# Fitting an antibody Fv to a Halobacteriales acyl-CoA thioesterase

A protein surface made largely of loops offers charged side chains and exposed backbone that water already satisfies. A binder has to replace those hydrogen bonds while also covering the nonpolar groups between them. That was the problem at this site on an acyl-CoA thioesterase from Halobacteriales. Structures and outcomes alike were computed, not measured, with each effect drawn from comparing predicted interfaces.

Target sequence: MPEPFTHEIDVQFRDLDTRSHVNHVVYASYFEHAKERLYEEVLGVSLADSPTVVRSLNVEYRDSIPPDSTVTAELSPISVGKSSLTIDYELRVEGDVVATGQTVSVYLNEDGRPTAIPDDWRDALADYE

Starting Fv: VH: QVQLVESGGGLVQPGRSLRLSCAASGFTMSDTAMHWVRQVPGKGLEWVSGISTTGRRTVYADFVKGRFTIARDNAKNSLFLQMNSLRAEDTALYYCAKFVQPSRGSDEADYVWGQGTTVTVSS VL: AIQMTQSPSSLSASVGDRVTITCRTSQTVFYFLNWYQQKPGKAPKLLIYDISNLQSGVPSRFSGSGYGTDFTLTISSLQPEDFATYFCQQRDFTISAFGQGTKVEIK

Here is the predicted structure of the unmutated complex.
Amino acid sequence: MPEPFTHEIDVQFRDLDTRSHVNHVVYASYFEHAKERLYEEVLGVSLADSPTVVRSLNVEYRDSIPPDSTVTAELSPISVGKSSLTIDYELRVEGDVVATGQTVSVYLNEDGRPTAIPDDWRDALADYE
Amino acid sequence: QVQLVESGGGLVQPGRSLRLSCAASGFTMSDTAMHWVRQVPGKGLEWVSGISTTGRRTVYADFVKGRFTIARDNAKNSLFLQMNSLRAEDTALYYCAKFVQPSRGSDEADYVWGQGTTVTVSS
Amino acid sequence: AIQMTQSPSSLSASVGDRVTITCRTSQTVFYFLNWYQQKPGKAPKLLIYDISNLQSGVPSRFSGSGYGTDFTLTISSLQPEDFATYFCQQRDFTISAFGQGTKVEIK
């Protein structure tokens, strides 16, 4: 069984819409926040400076996220292709799934073209596949 | 077989208390939020209360707030509803339910209802 | 709490008819609106989840649609087994709400 990468995010007041629920666009920002932590803690790189770009994002809304809650983001599995990195996400509040999703990112060379994901990335992510 | 079985209903006088139980089998209750929903015969469904998977978040419909308490015992795979200060309008069939959306890669939502237990509040 | 009003409260229809039931909500619902069928003496059975998704094992004559505060369940060609009461449900994390129901009777 692959190990999940997890991170907790406190819901901020500005995340809420006028109905006091987390706005649907903000769910995707929680994926990005958790991915940022994966990059820093596992890959040792800043997401902002990383050689990857997101090719696709999918969000499945399973439940609302109430105010004054903590979202646990779980990234599992993480699939490493030739030049692509696929991350599956699950968001939970109080143990209940509120969203699932996926990003597909492409690793780029200095010319901006897809290139093979380096072995050090493959090794670092191996426990999460 | 995935199943929810309610118990503890009966005839009680107004102002008295009753405790409903719900036993789950065929699934682990600790993986999902749980709900109580009631139905007056010949009438619609009324949501009563919900409880998060961990049990730390509980929520109640306004018409029962302060009188009813939802609880769960995940080790015993059980859900409870403590009903205090019962009123005639609490007379209903009480369902235990879960409302779980499809997992990734599935097109089948995991919604389960029990068969209900009847509470009658009458003098 | 969100208020949910179904229309009509009851209707009479013949086998083969197209039946349309509406659910109006007091607040905008983005995703989590479901439809159930209930027969006498039985627990509700899920038909449609999250506005338009057909539950596994439910005949394709059932469909759901809607946006904002107005939602619709449609039965494209009513069958004898479809005479029942239908409910809409809104989910909001550990909170839920139900419409009052629509009874579909044979003409």
């Amino acid at each position: 069984m692959p190990e999940p990468f997890t991170h907790e995010i406190d819901v901020q007041f500005r995340d809420l819409d006028t109905r006091s629920h987390v706005n649907h666009v903000v769910y995707a920002s929680y994926f990005e926040h958790a991915k940022e932590r994966l990059y820093e803690e596992v890959l040792g790189v800043s997401l902002a400076d990383s050689p990857t770009v997101v090719r696709s994002l999918n969000v499945e809304y399973r439940d609302s996220i109430p105010p004054d809650s903590t979202v646990t983001a779980e990234l599992s599995p993480i699939s490493v292709g030739k030049s692509s990195l696929t991350i599956d996400y699950e968001l939970r509040v109080e143990g209940d799934v509120v969203a699932t999703g996926q990003t597909v990112s492409v690793y780029l060379n200095e010319d901006g073209r897809p290139t093979a994901i380096p072995d050090d990335w493959r090794d670092a992510l191996a426990d999460y596949e | 077989q995935v199943q929810l079985v309610e118990s503890g209903g009966g005839l009680v006088q107004p102002g008295r208390s009753l405790r409903l139980s719900c036993a789950a089998s065929g699934f682990t209750m600790s993986d999902t939020a749980m709900h109580w929903v009631r139905q007056v015969p010949g009438k619609g469904l009324e949501w009563v209360s919900g409880i998060s998977t961990t049990g730390r978040r509980t929520v109640y419909a306004d018409f029962v707030k302060g009188r009813f308490t939802i609880a769960r015992d995940n080790a015993k795979n059980s859900l409870f509803l403590q009903m205090n200060s019962l009123r005639a309008e609490d007379t209903a069939l009480y369902y235990c339910a879960k409302f779980v959306q499809p997992s990734r890669g599935s097109d089948e939502a995991d919604y389960v209802w029990g068969q209900g237990t009847t509470v009658t509040v009458s003098s | 709490a969100i208020q949910m009003t179904q229309s009509p409260s009851s209707l009479s229809a013949s086998v083969g008819d197209r039946v349309t039931i509406t659910c109006r909500t007091s607040q905008t619902v983005f995703y989590f609106l479901n439809w159930y069928q209930q027969k006498p003496g039985k627990a509700p059975k899920l038909l449609i989840y999250d506005i338009s998704n057909l539950q596994s094992g439910v005949p394709s004559r059932f469909s759901g649609s809607g946006y904002g505060t107005d939602f619709t369940l449609t039965i494209s060609s009513l069958q004898p087994e479809d005479f029942a009461t239908y409910f809409c449900q809104q989910r909001d994390f550990t909170i839920s709400a139900f419409g009052q129901g629509t009874k579909v009777e044979i003409k």

Numbering is sequential along each chain. The site comprised the target's R19 and H21, a stretch from Y61 to P66, and the acidic E94–D96 turn with its flanking valines. Each variant was built on and compared with the current lead, initially the starting Fv.

## Light-chain F30Y

The F30Y variant's predicted grip on the target was about as tight as before, so the swap was not kept. In CDR-L1, F30 lay against the target's R19, and tyrosine did the same. Either ring can offer a flat face to arginine, and the added hydroxyl found no new partner.

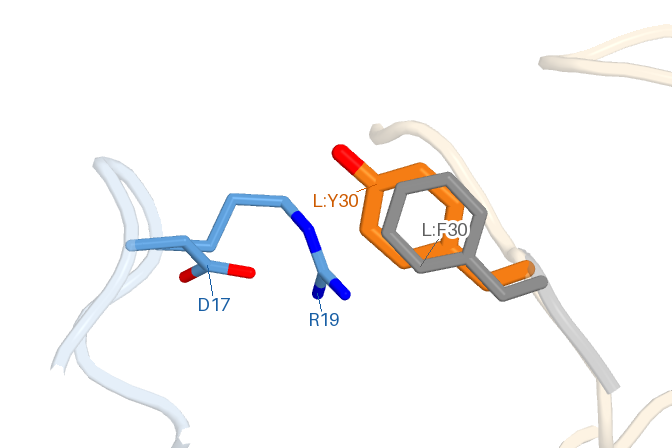
Light-chain F30Y is shown near target D17 and R19, with the old side chain gray, the new one orange and target residues blue. Each close-up shows one of several predicted models, with close polar atoms joined by dashes; the text follows the consensus of the predictions, so the two can differ.

## Light-chain T28Y/F32N

Our calculations indicated that T28Y/F32N strongly disfavored complex formation. Within CDR-L1, the backbone of T28 had hydrogen-bonded to target R19, while F32 had covered target Y61, R62, D63 and S64. The variant could not be placed reliably. Replacing a broad ring with a small amide plausibly removed packing, but the bulkier residue at 28 may also have contributed.

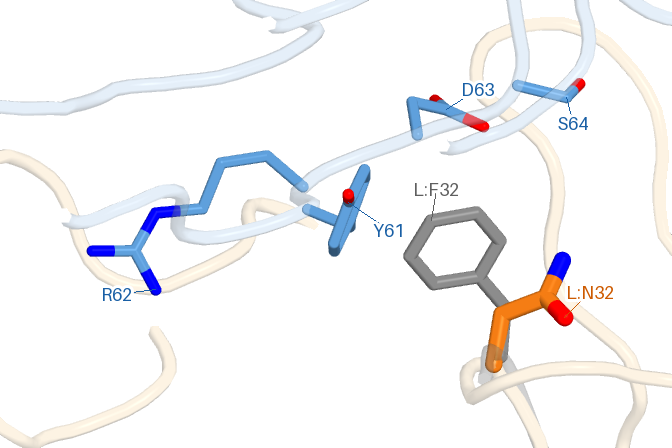
Light-chain F32N is shown with target Y61, R62, D63 and S64, the variant laid onto the earlier pose.

## Light-chain F93R

Predicted engagement with F93R fell far below that of the current lead. F93, in CDR-L3, had rested against target D63, P66, V93, D96 and V98, its backbone bonding to D63 and S64. Despite the two nearby aspartates, arginine gave no dependable model of the complex. The proline and valines probably suited a ring better than a flexible, charged chain.

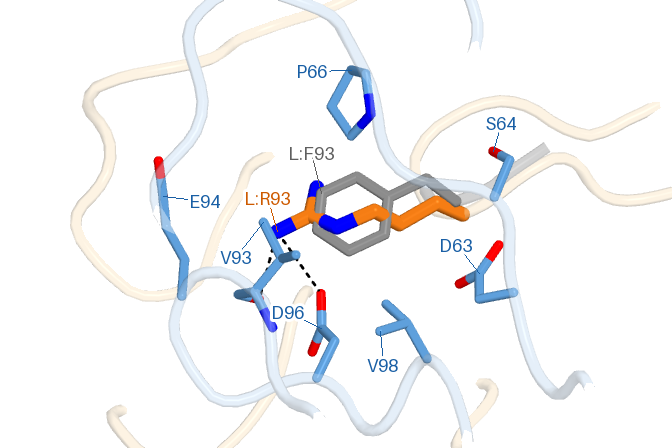
Light-chain F93R is shown among target D63, S64, P66, V93, D96 and V98.

## Light-chain F30N/F32I

Placed in the current lead, F30N/F32I shifted predicted binding sharply for the worse. Two CDR-L1 rings disappeared together, one from target R19 and the other from target Y61–S64, and the binding arrangement became uncertain. Isoleucine is hydrophobic but lacks a flat face, so shape may have mattered, although the two swaps could not be separated.

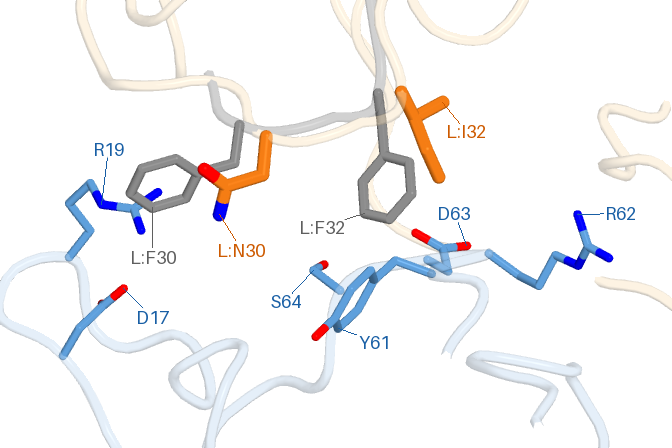
Light-chain F30N/F32I is shown near target R19 and Y61–S64, the variant laid onto the earlier pose.

## Light-chain F93Y

The modelled interaction of the F93Y variant gained strength, and it became the current lead. Tyrosine preserved this CDR-L3 position's packing against target D63, P66, V93 and D96 and its backbone bond to D63, while giving up the S64 bond and V98 contact. It added hydrogen bonds to the target's V93 backbone and to D96. The gain likely came from keeping the ring and adding a hydroxyl where polar partners were within reach.

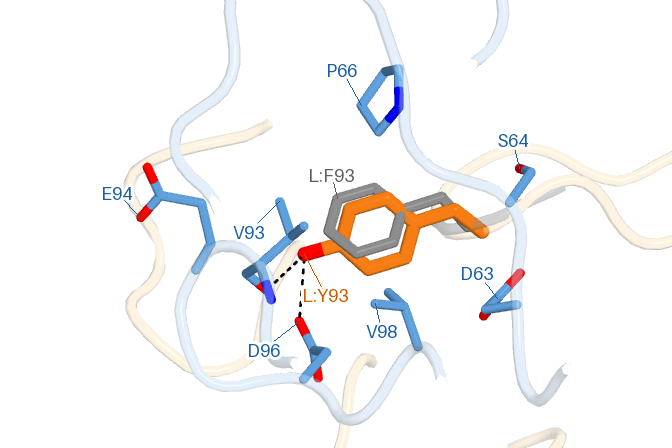
Light-chain F93Y is shown among target D63, S64, P66, V93, D96 and V98.

## Heavy-chain R56Y

The R56Y variant's computed grip was far looser than the current lead's. R56, in CDR-H2, had lain along target E94 and formed a salt bridge with it. With tyrosine, no trustworthy placement emerged. A neutral ring cannot balance a carboxylate's charge, which probably explained the loss.

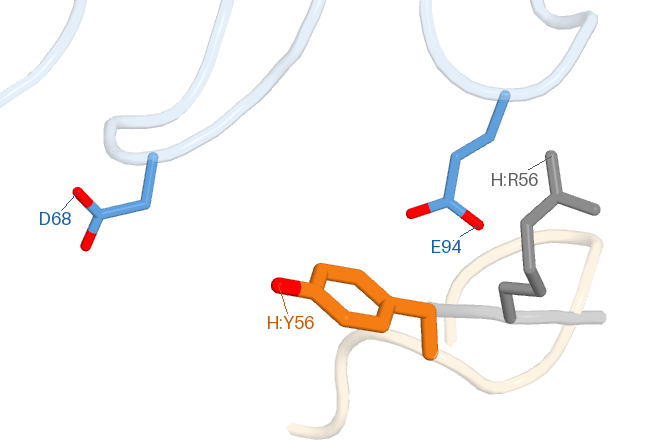
Heavy-chain R56Y is shown near target D68 and E94.

## Heavy-chain T54K

Calculations indicated that T54K weighed heavily against complex formation. T54, also in CDR-H2, had fitted against target E94 with both a backbone-to-backbone hydrogen bond and a side-chain one. The lysine variant's position on the target was unresolved. Although lysine complements glutamate in charge, its long chain probably could not reproduce threonine's short-range fit.

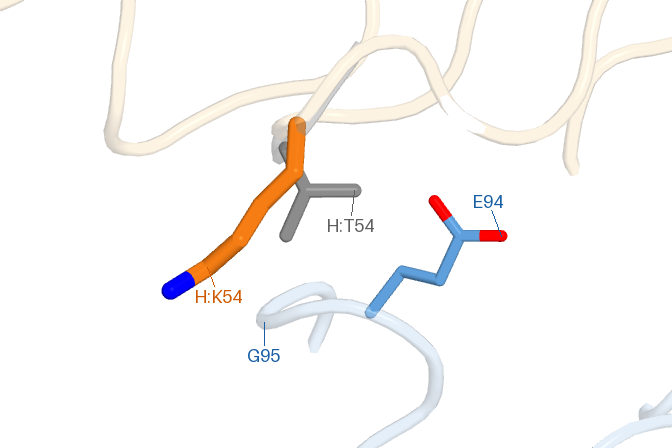
Heavy-chain T54K is shown beside target E94 and G95.

## Heavy-chain A33I with light-chain F30Y

With heavy-chain A33I and light-chain F30Y, predicted engagement was reduced. Y30 still met target R19, but position 33 in CDR-H1 traded its backbone bond to target D96 for simple packing. Also lost were heavy-chain T53's contact with target G95, heavy-chain T54's backbone bond to target E94, and light-chain F32's contact with target S64. Since F30Y alone had been roughly neutral in the starting design, isoleucine crowding the turn was the likelier cause.

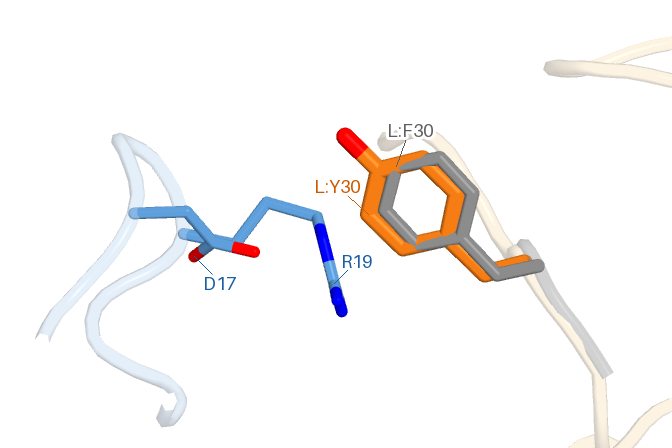
Light-chain F30Y is shown near target D17 and R19.

## Heavy-chain R104Y with light-chain Y93F

Together, heavy-chain R104Y and light-chain Y93F shifted modelled binding unfavorably. In CDR-H3, R104 had only grazed target R62 and D88 in the current lead, whereas tyrosine settled against target T100. Light-chain F93 recovered its S64 and V98 contacts but surrendered the hydrogen bonds to the target's V93 and D96. Undoing the earlier gain could account for the decline, leaving R104Y's own effect unknown.

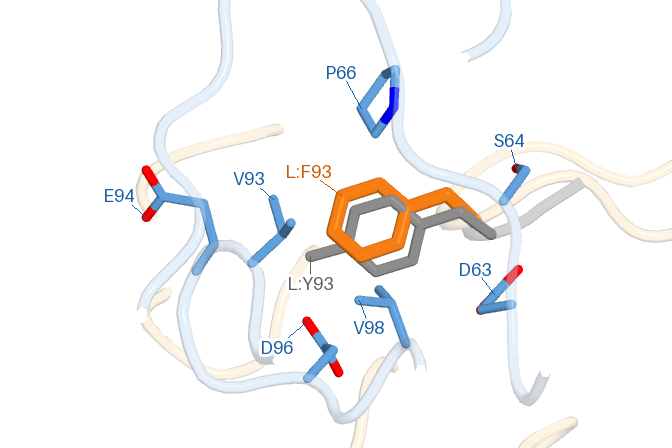
Light-chain Y93F is shown among target D63, S64, P66, V93, D96 and V98.

## Heavy-chain Q101R/S103L

The Q101R/S103L variant's predicted interaction was stronger, and both CDR-H3 swaps joined light-chain F93Y in the current lead. Q101 had bonded to the backbone of target Y61 and leaned on R62; R101 instead bonded to R62 through its own backbone. S103 had scarcely reached R62, while leucine packed against both it and target V97. Arginine's hydrocarbon stem and a valine make reasonable partners for leucine, but neither swap was tested alone.

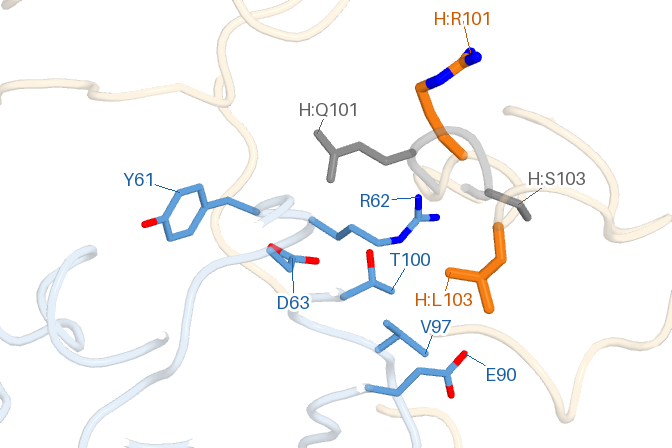
Heavy-chain Q101R/S103L is shown with target Y61, R62, D63, E90, V97 and T100.

## Light-chain D92H

The D92H variant was predicted to hold the target much more loosely. D92, in CDR-L3, had sat against target H21 and hydrogen-bonded to both H21 and S64. Histidine left the complex without a credible geometry. Its larger, mostly neutral ring was probably a poor substitute for a compact carboxylate able to accept bonds from both residues.

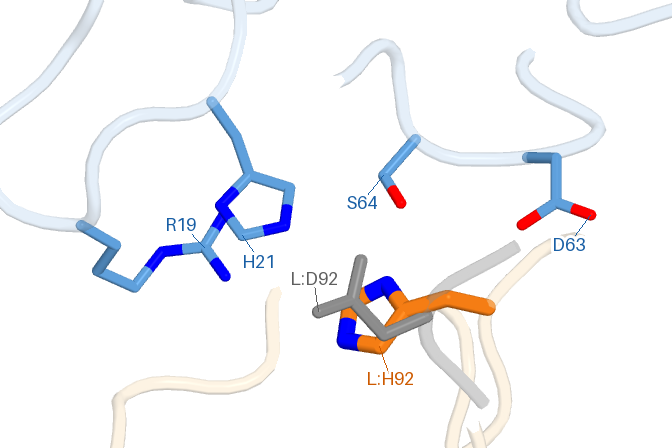
Light-chain D92H is shown near target R19, H21, D63 and S64, the variant laid onto the earlier pose.

## Light-chain F32R

In the calculations, F32R strongly disfavored the complex. Arginine replaced this CDR-L1 ring's packing on target Y61–S64 with salt bridges to target D63 and D96, and the Fv shifted. Heavy-chain A33 lost its bond to D96, and heavy-chain S52 and T53 lost their packing on E94 and G95 respectively, although A33 and T53 picked up contacts with E94. The new charge pairs apparently could not repay the lost ring and the disturbance across both chains.

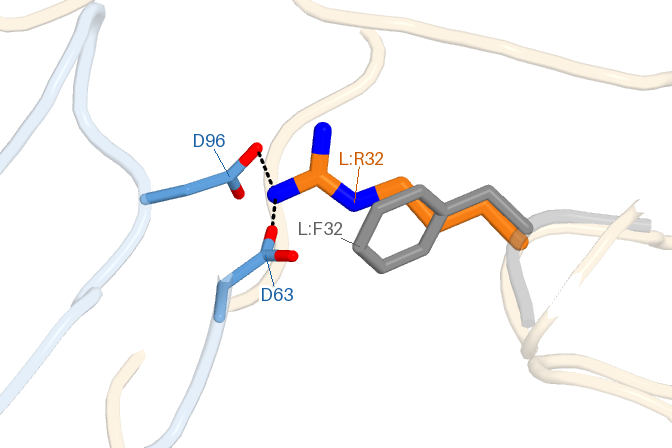
Light-chain F32R is shown with target D63 and D96, the old binder laid onto the new pose.

## Heavy-chain L103I

L103I left predicted engagement comparable to the current lead's, and leucine stayed. At this CDR-H3 position, isoleucine still packed against target R62 but no longer against V97. That suggested the V97 contact was dispensable, and that either branched hydrocarbon could serve beside R62.

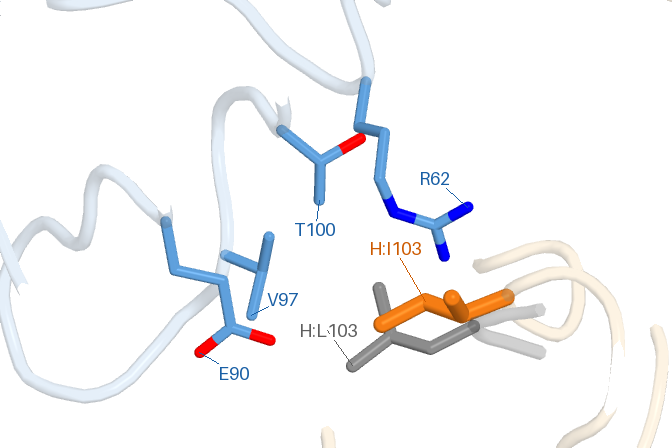
Heavy-chain L103I is shown near target R62, E90, V97 and T100.

## Light-chain Y93R

Introducing Y93R moved computed binding steeply downward. The CDR-L3 tyrosine had combined packing on target D63, P66, V93 and D96 with hydrogen bonds, and arginine again produced no reliable complex. It can donate hydrogen bonds too, so the results at this position pointed to the ring as the foundation and the hydroxyl as a refinement.

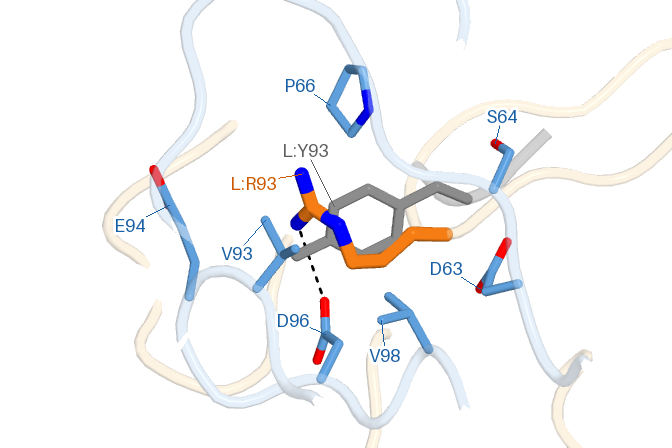
Light-chain Y93R is shown among target D63, S64, P66, V93, D96 and V98.

## Light-chain D92N

The modelled interaction of the D92N variant lost much of its strength. Asparagine nearly matches the shape of the CDR-L3 aspartate that bonded to target H21 and S64, yet the Fv could not be positioned with confidence. Taken with D92H, this suggested that the negative charge or the paired acceptor oxygens mattered, beyond size alone.

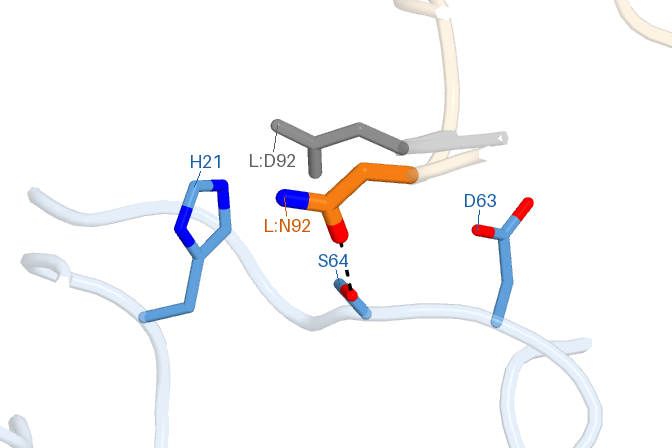
Light-chain D92N is shown near target H21, D63 and S64, the variant laid onto the earlier pose.

## Heavy-chain S52N/R57M

The S52N/R57M variant's expected grip was far weaker. In CDR-H2, S52 had packed against target E94 and R57 against target P66. Asparagine only brushed E94 and D96, and methionine found no consistent partner. Heavy-chain A33 and T54 lost their backbone bonds to the turn, while new contacts appeared, including a salt bridge from heavy-chain E108 to target R62. The disturbed fit at the turn probably outweighed these, though neither swap could be singled out.

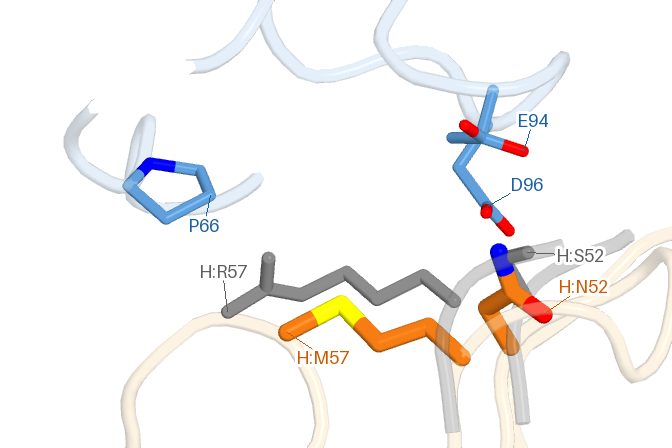
Heavy-chain S52N/R57M is shown near target P66, E94 and D96.

## The resulting design

The best design carried light-chain F93Y and heavy-chain Q101R/S103L. It was predicted to bind far better than the starting Fv, with a confidently modelled interface.

Final Fv: VH: QVQLVESGGGLVQPGRSLRLSCAASGFTMSDTAMHWVRQVPGKGLEWVSGISTTGRRTVYADFVKGRFTIARDNAKNSLFLQMNSLRAEDTALYYCAKFVRPLRGSDEADYVWGQGTTVTVSS VL: AIQMTQSPSSLSASVGDRVTITCRTSQTVFYFLNWYQQKPGKAPKLLIYDISNLQSGVPSRFSGSGYGTDFTLTISSLQPEDFATYFCQQRDYTISAFGQGTKVEIK

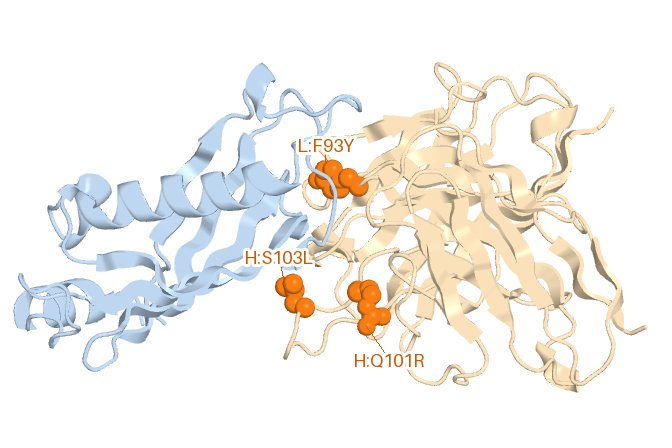
The whole final complex is shown with the target pale blue, the binder pale orange and the side chains that differ from the start as orange spheres.

## What this target wants from a binder

On the light chain, the predictions favor phenylalanine at 32 across target Y61–S64, aspartate at 92 between target H21 and S64, and a ring at 93, preferably tyrosine to bond with target V93 and D96. Position 30 accepts phenylalanine or tyrosine against target R19.

On the heavy chain, they favor a close fit to the target's E94–D96 turn: compact threonine at 54, arginine at 56 to pair with E94, and probably a small residue at 33. S52 and R57 are best retained, though they were only changed together. Beside target R62, the favored combination is arginine at 101 with leucine or isoleucine at 103.

The predictions argue against adding bulk at the turn, removing the carboxylate at light-chain 92, or trading the rings at light-chain 32 and 93 for arginine. Although the site is rich in acids, positive charge appears to be a poor exchange for a side chain that already fits.